Engineer: We are looking at a minibinder of 77 residues against small ribosomal subunit protein eS24 from Candidatus Bathyarchaeota. The two chains we start from are these.
Target: MGEVKLLKEYENPLLERKEVEFEVTHVKASSPSRFEVKEKIAEKLGVDPKFVYIIKMETKTNTWKTFGIAHVYNSEERAKLLLPKHIILRNLPKEEKEKVEKEKA
Starting binder: GDPEYEYMNEREFLIAVGTLLEIIREKGASSPELRRFYFLHLRINRRHLRRNRRDYSPEAVREVEAALAETERLARQ

Computed backbone of the complex, before any changes:
Amino acid sequence: MGEVKLLKEYENPLLERKEVEFEVTHVKASSPSRFEVKEKIAEKLGVDPKFVYIIKMETKTNTWKTFGIAHVYNSEERAKLLLPKHIILRNLPKEEKEKVEKEKA
Amino acid sequence: GDPEYEYMNEREFLIAVGTLLEIIREKGASSPELRRFYFLHLRINRRHLRRNRRDYSPEAVREVEAALAETERLARQ
Repeated sequence: MGEVKLLKEYENPLLERKEVEFEVTHVKASSPSRFEVKEKIAEKLGVDPKFVYIIKMETKTNTWKTFGIAHVYNSEERAKLLLPKHIILRNLPKEEKEKVEKEKA
Repeated sequence: GDPEYEYMNEREFLIAVGTLLEIIREKGASSPELRRFYFLHLRINRRHLRRNRRDYSPEAVREVEAALAETERLARQ
């Protein structure tokens, strides 16, 4: 995975989250996975990756760059309150998704 | 400059402005620090509404406008 750069960071005190704009440069590499990016963002911010949610990732046409938005919460409860379920599921590892499916059955 | 909260869905926007109104109702507006907080967030959320109005239902827009107006009324007491 190429270099991850945090372009902007905003605290949103009314929603109790940090909002991050980021860029991944991946010259001659495949596009980054959501998991790879969330782990790198968590590393740069000094937080547990489970609190980081990738909201949007988009590669610009004819570029080596992917741009995106992440939200960082203080608790998983706050994230589940605010985020749509499909965003939460896309940000879970495969094993956690399987647990959620079993608990619903 | 002021933060931009470009990536708020309708539910999040209603929660944010509702939380602002709840805070001023609970803590009042007598402290200069609290007043600065209220006016900052009034400015941020009005800018967000102005830029993103088309993304929200007319009902949500009316609710947001009402919450911001009441927050401002309380902040100016």
How does the starting design sit?

Analyst: The binder's N-terminal loop lies along the target's strands, where P3 packs against target Y10, Y5 against N12 and Y7 against I69. Y7 also makes a backbone hydrogen bond to target R17. Helix 1 follows: R11 hydrogen-bonds to the backbone of target L81, E12 forms a salt bridge with target R17, and I15, A16, T19 and L20 cover target L14 and L15. From helix 2, F37 and H41 rest on target P13 and L14. All of this, like every outcome below, comes from a structure prediction model, not a measurement, and real binding may differ.

Engineer: Trial 1 makes two changes in helix 1, E to V at position 12 and T to M at position 19. Should the variant be considered a downgrade from the parent?

Analyst: Yes, a predicted downgrade, so the parent stays. E12 had its salt bridge with target R17 and packing on L15 and L82, while T19 touched L14. The variant's placement is too uncertain to read new contacts. Valine cannot keep a salt bridge, which may contribute, but the two changes are not separated here.

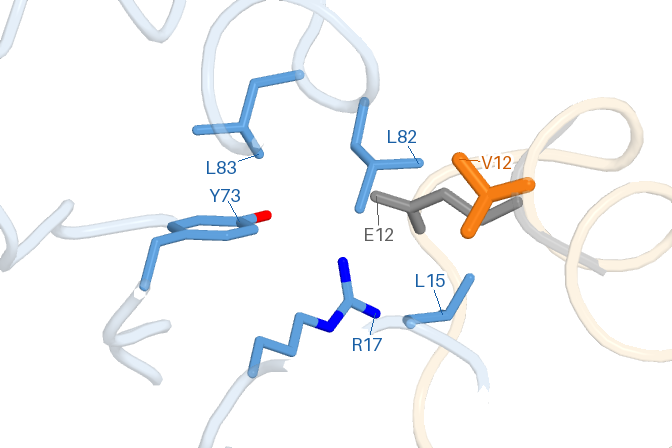
Close-up of E to V at position 12, with the variant laid onto the earlier design's pose; the old side chain is gray, the new one orange, and target residues, including L15, R17 and L82, are blue. Each close-up shows one of several predicted models, with close polar atoms joined by dashes; the text follows the consensus of the predictions, so the two can differ.

Engineer: Trial 2 puts two lysines into helix 1: R to K at position 11 and I to K at position 15. Would ordering it give me a better binder than I have now?

Analyst: No, a worse binder is predicted, and the parent is unchanged. R11 was hydrogen-bonded to the backbone of target L81, and I15 was packed on L15. Neither lysine can be placed reliably. A charged side chain at 15 probably suits greasy L15 poorly, though the pair leaves each change's share open.

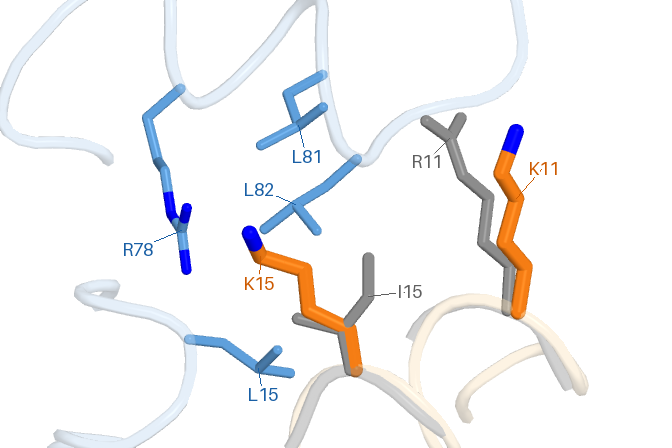
Close-up of R to K at position 11 and I to K at position 15, laid onto the earlier design's pose, with target L15, R78, L81 and L82.

Engineer: Trial 3 goes to the N-terminal loop, E to R at position 4. What happens to predicted affinity?

Analyst: Predicted affinity falls, and the parent holds its place. E4 only grazes target Y10 and E19, and the model gives no dependable position for R4. The contacts do not explain the loss: opposite charges near E19 might even have been expected to help.

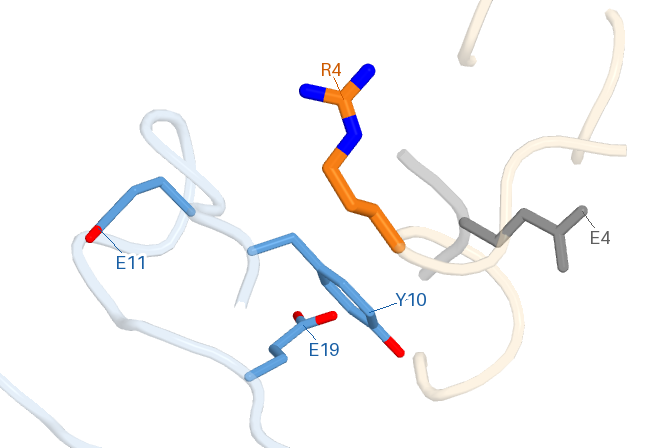
Close-up of E to R at position 4, with target Y10, E11 and E19.

Engineer: Trial 4 is L to V at position 20, in helix 1. Does it compromise binding relative to the parent?

Analyst: Yes, the prediction is that it does, so L20 remains. That leucine packs on target L14, and the variant's own contacts are unclear. Valine is just as greasy but smaller, so it may cover L14 less fully.

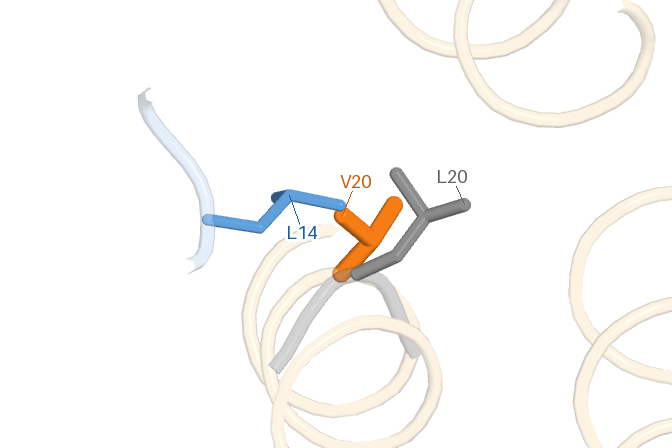
Close-up of L to V at position 20, laid onto the earlier design's pose, with target L14.

Engineer: Trial 5 changes position 11 alone, R to V. Is this variant a downgrade from the parent?

Analyst: Yes, a downgrade by prediction, and R11 is kept. Its side chain hydrogen-bonds to the backbone of target L81. V11 has no trustworthy placement, but valine's side chain cannot hydrogen-bond at all, which likely accounts for some of the loss.

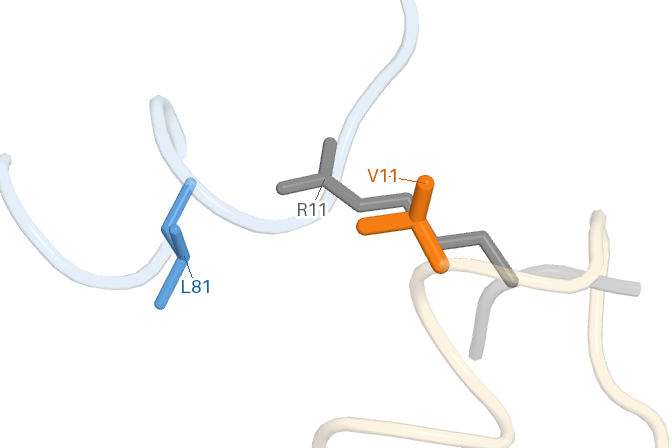
Close-up of R to V at position 11, with target L81.

Engineer: Trial 6 is Y to F at position 5, in the loop. Would ordering it give me a better binder?

Analyst: No, an equivalent binder is predicted, so the parent is not replaced. Y5 packs on target N12, whereas F5 packs on Y10. Both residues are aromatic, and the ring may matter more here than the hydroxyl.

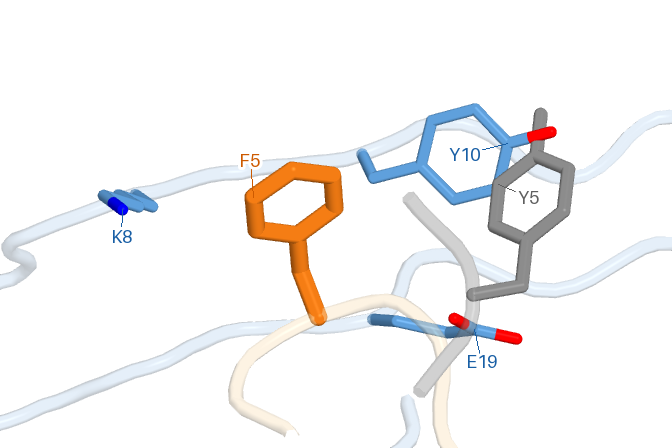
Close-up of Y to F at position 5, with the old binder laid onto the new pose, and target K8, Y10 and E19.

Engineer: Trial 7 pairs Y to F at position 7, in the loop, with H to Q at position 41, in helix 2. Describe the change in predicted affinity.

Analyst: Predicted affinity falls, and both original residues stay. Y7 packed on target I69 and made a backbone hydrogen bond to R17, while H41 packed on P13 and L14. The new contacts cannot be read with confidence. Glutamine gives up an aromatic ring beside nonpolar residues, a possible cost, but nothing here shows which change does the harm.

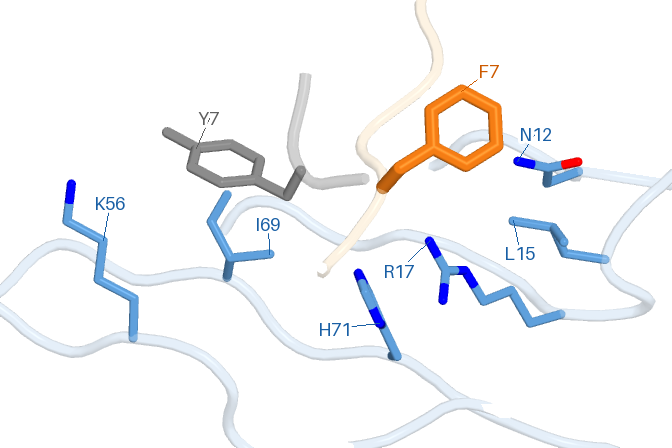
Close-up of Y to F at position 7, laid onto the earlier design's pose, with target residues including L15, R17, K56 and I69.

Engineer: Trial 8 returns to position 12 by itself, E to A. Does it compromise binding relative to the parent?

Analyst: Yes, it is expected to, and E12 stays. The parent's glutamate pairs with target R17 and packs on L15 and L82. A12's pose is unsettled, but alanine has neither the charge nor the reach to replace those contacts, a reasonable explanation for the loss.

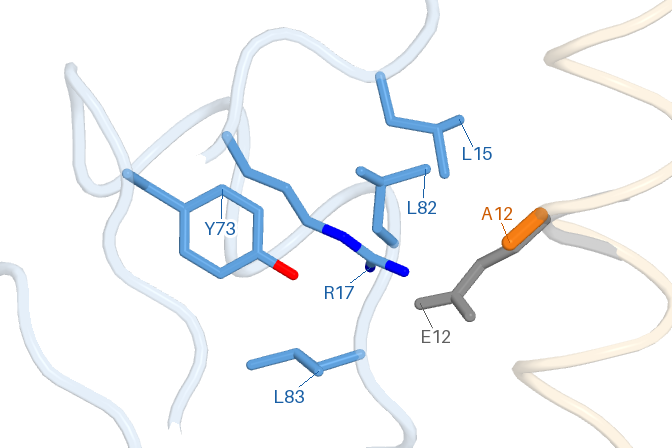
Close-up of E to A at position 12, laid onto the earlier design's pose, with target residues including L15, R17 and L82.

Engineer: Trial 9 is M to V at position 8, where the loop approaches helix 1. Is it a downgrade from the parent?

Analyst: No, a large predicted upgrade, and V8 is carried forward in a new parent. M8 packed on target L15, but V8 packs on I55, P84 and I87. Nearby, E6 gains backbone hydrogen bonds to target R17 and E19 and packing on I69, while E12 loses its packing on L82. Compact, nonpolar valine seems to suit this greasy patch, and the loop settles differently around it.

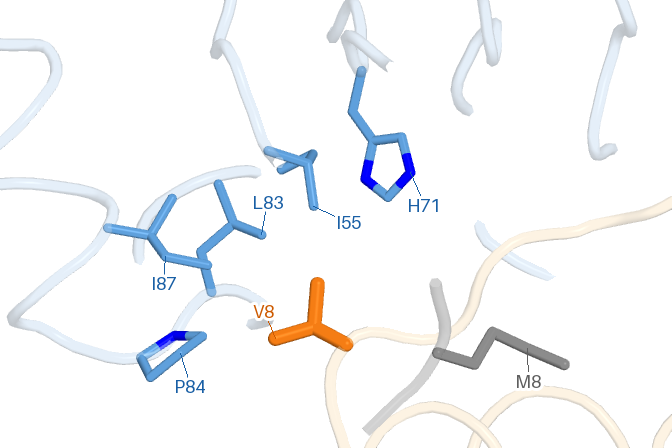
Close-up of M to V at position 8, with the old binder laid onto the new pose, and target I55, H71, L83, P84 and I87.

Engineer: Trial 10 repeats R to V at position 11, now with V8 in the parent. Would ordering it give me a better binder?

Analyst: No, a far worse binder is predicted, so the V8 parent stands. R11 now hydrogen-bonds to the backbone of both target L81 and L82. V11 again lacks a reliable position, and the same inference fits: a nonpolar side chain cannot supply those hydrogen bonds.

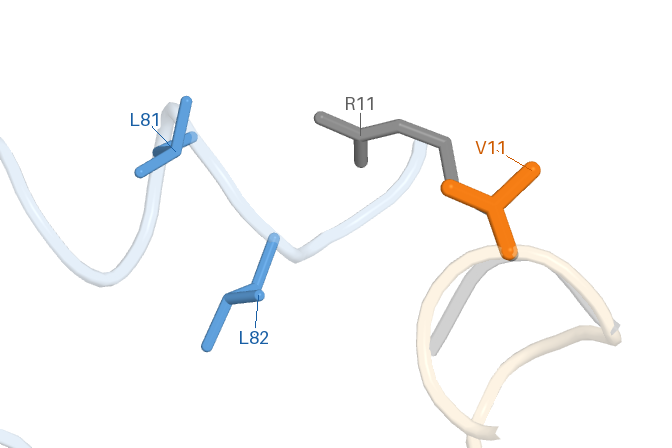
Close-up of R to V at position 11, laid onto the earlier design's pose, with target L81 and L82.

Engineer: Trial 11 changes two loop neighbors, E to Y at position 6 and Y to F at position 7. Describe the change in predicted affinity.

Analyst: Predicted affinity rises strongly, and both changes enter the parent beside V8. E6 made backbone hydrogen bonds to target R17, E19 and H71, packed on I69 and held a salt bridge with K56. Y6 keeps the backbone bonds, gives up the salt bridge and packs on I55, K56 and I69. F7 packs on L15, as Y7 did. The broader aromatic packing at 6 is a plausible source of the gain, but the pair was not split.

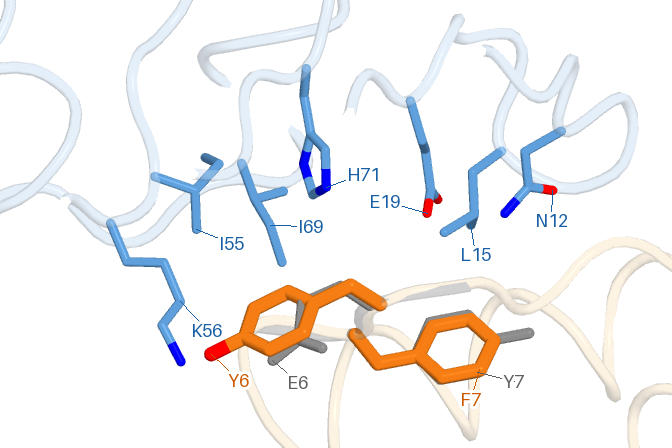
Close-up of E to Y at position 6 and Y to F at position 7, with target residues including L15, I55, K56 and I69.

Engineer: Trial 12 is R to M at position 11, on that new parent. Does it compromise binding?

Analyst: Yes, severely, according to the prediction, and R11 stays. Its hydrogen bonds to the backbone of target L81 and L82 disappear, and M11 finds no lasting contact with the target. Y5 also loses its packing on Y10 and E11 and its hydrogen bond to the backbone of E11. Methionine has length but no hydrogen-bonding group to offer, which probably matters.

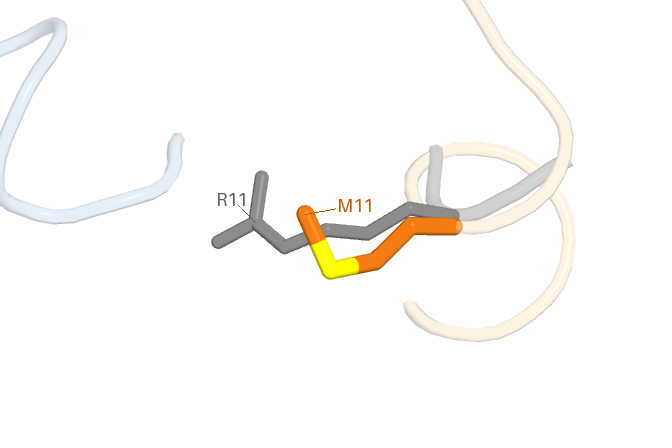
Close-up of R to M at position 11, with the old binder laid onto the new pose; no target residue is close enough to be drawn.

Engineer: Trial 13 moves to helix 2, N to H at position 45. Is the variant a downgrade from the parent?

Analyst: No, essentially a lateral move by prediction, and the parent keeps N45. Asparagine and histidine alike make only marginal contact with target L14. A16 loses its packing on L14, yet the ranking hardly moves. Position 45 is probably too peripheral for this swap to matter.

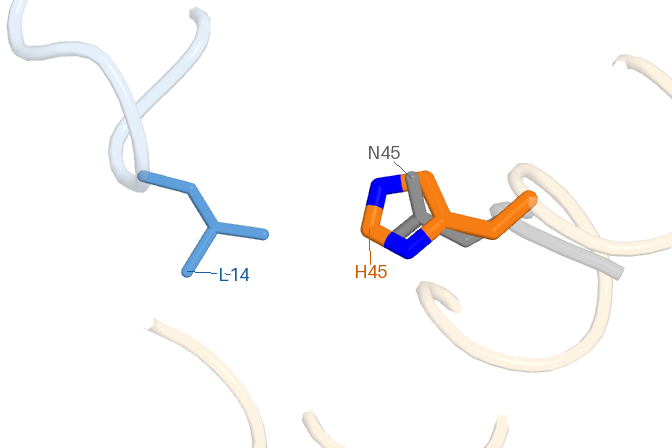
Close-up of N to H at position 45, with target L14.

Engineer: Trial 14 combines N to I at position 9, in the loop, with R to H at position 11. Would ordering it give me a better binder?

Analyst: No, a much worse binder is predicted, and the parent is retained. N9 has only a light contact with target P84, while R11 holds the backbone of L81 and L82. Neither new residue is placed with certainty. Histidine is shorter than arginine and may not reach as well, but N9I could share the blame.

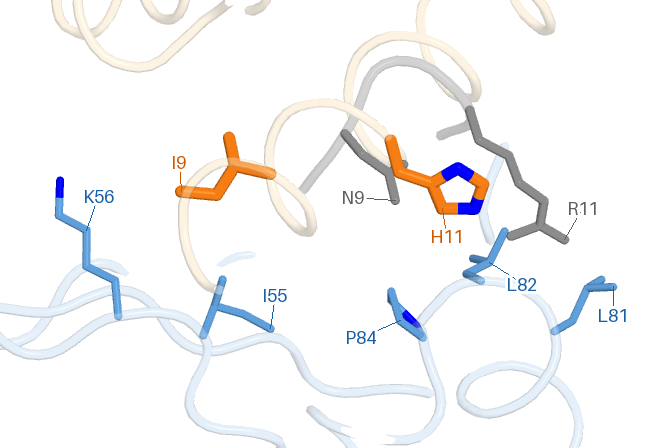
Close-up of N to I at position 9 and R to H at position 11, with target I55, K56, L81, L82 and P84.

Engineer: Trial 15 retries Y to F at position 5 on the current parent. What happens to predicted affinity?

Analyst: Predicted affinity holds steady, so Y5 simply stays. Y5 packs on target Y10, E11, N12 and E19 and hydrogen-bonds to the backbone of E11. F5 keeps all the packing and loses only that hydrogen bond, which suggests the bond adds little.

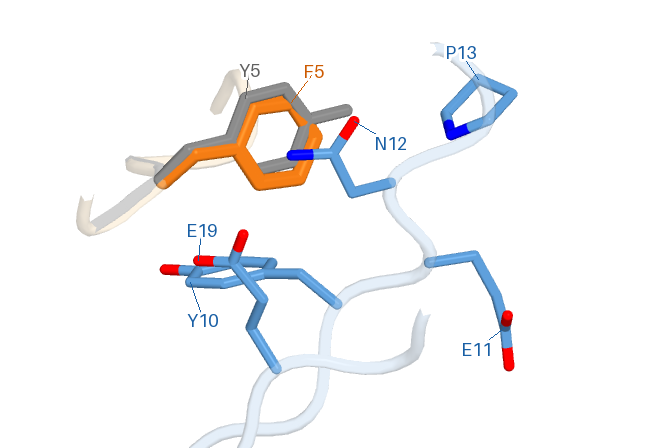
Close-up of Y to F at position 5, with target Y10, E11, N12, P13 and E19.

Engineer: Trial 16 replaces two loop tyrosines, Y to N at position 5 and Y to Q at position 6. Does it compromise binding relative to the parent?

Analyst: Yes, heavily, the model predicts, and both tyrosines remain. Y5 packs along target Y10 to N12 and E19, and Y6 packs on I55, K56 and I69 besides its backbone hydrogen bonds. No firm pose emerges for N5 or Q6. Both are smaller, polar and without a ring, so lost aromatic packing is a likely cause, though the two shares cannot be divided.

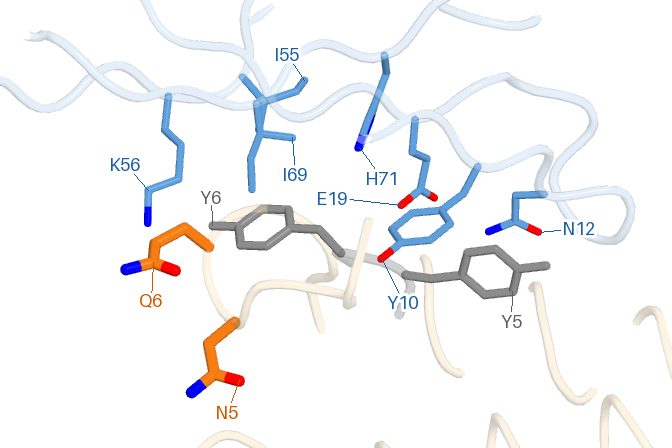
Close-up of Y to N at position 5 and Y to Q at position 6, laid onto the earlier design's pose, with target residues including Y10, N12, I55, K56 and I69.

Engineer: Trial 17 is A to K at position 16, in helix 1. Is it a downgrade from the parent?

Analyst: Yes, a large predicted downgrade, and A16 is kept. This small residue packs on target L14 and L15. K16 cannot be located confidently, but a long, charged side chain is likely a poor match for two leucines.

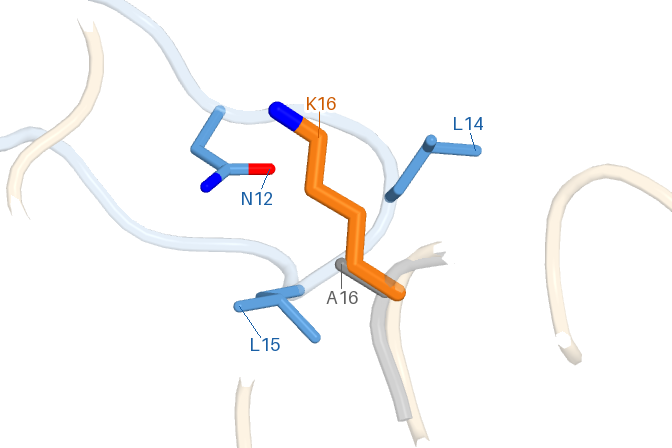
Close-up of A to K at position 16, with target N12, L14 and L15.

Engineer: Which design stands as the best overall?

Analyst: The one from trial 11, with Y6, F7 and V8. It is predicted to be far better than the start, and its interface is modelled with confidence.
Final binder: GDPEYYFVNEREFLIAVGTLLEIIREKGASSPELRRFYFLHLRINRRHLRRNRRDYSPEAVREVEAALAETERLARQ

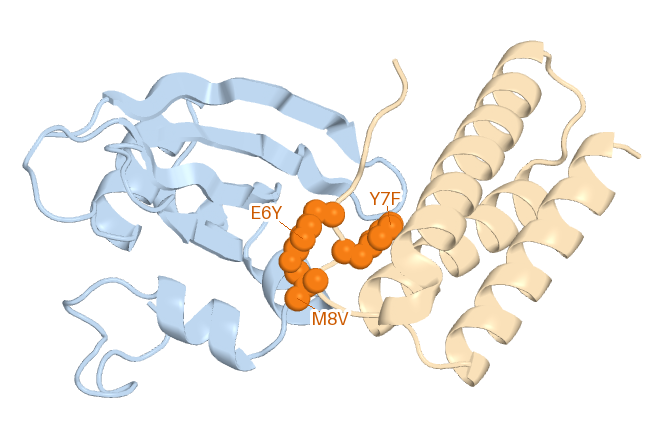
The whole final complex, with the target pale blue, the binder pale orange, and the side chains that differ from the start as orange spheres.

Engineer: So what does this target want from a binder?

Analyst: The predictions favor a loop that runs along the target's strands and a helix that covers its leucines. In the loop, position 5 wants an aromatic ring, and tyrosine and phenylalanine serve equally well. Position 6 pairs through its backbone with target R17, E19 and H71; tyrosine there looks favorable, though it arrived together with F7. Position 8 favors compact, nonpolar valine against I55, P84 and I87.

In helix 1, keep arginine at 11 for the backbone of L81 and L82: valine and methionine each fail alone, while lysine and histidine were tried only in losing pairs. Keep glutamate at 12 opposite target R17. Against L14 and L15, keep A16 small and L20 full-sized, and preferably keep I15 greasy, since its lysine came with a second change. Avoid charge at position 16, and avoid trading the loop's aromatics for small polar residues. Leave E4 alone too, although the contacts do not say why.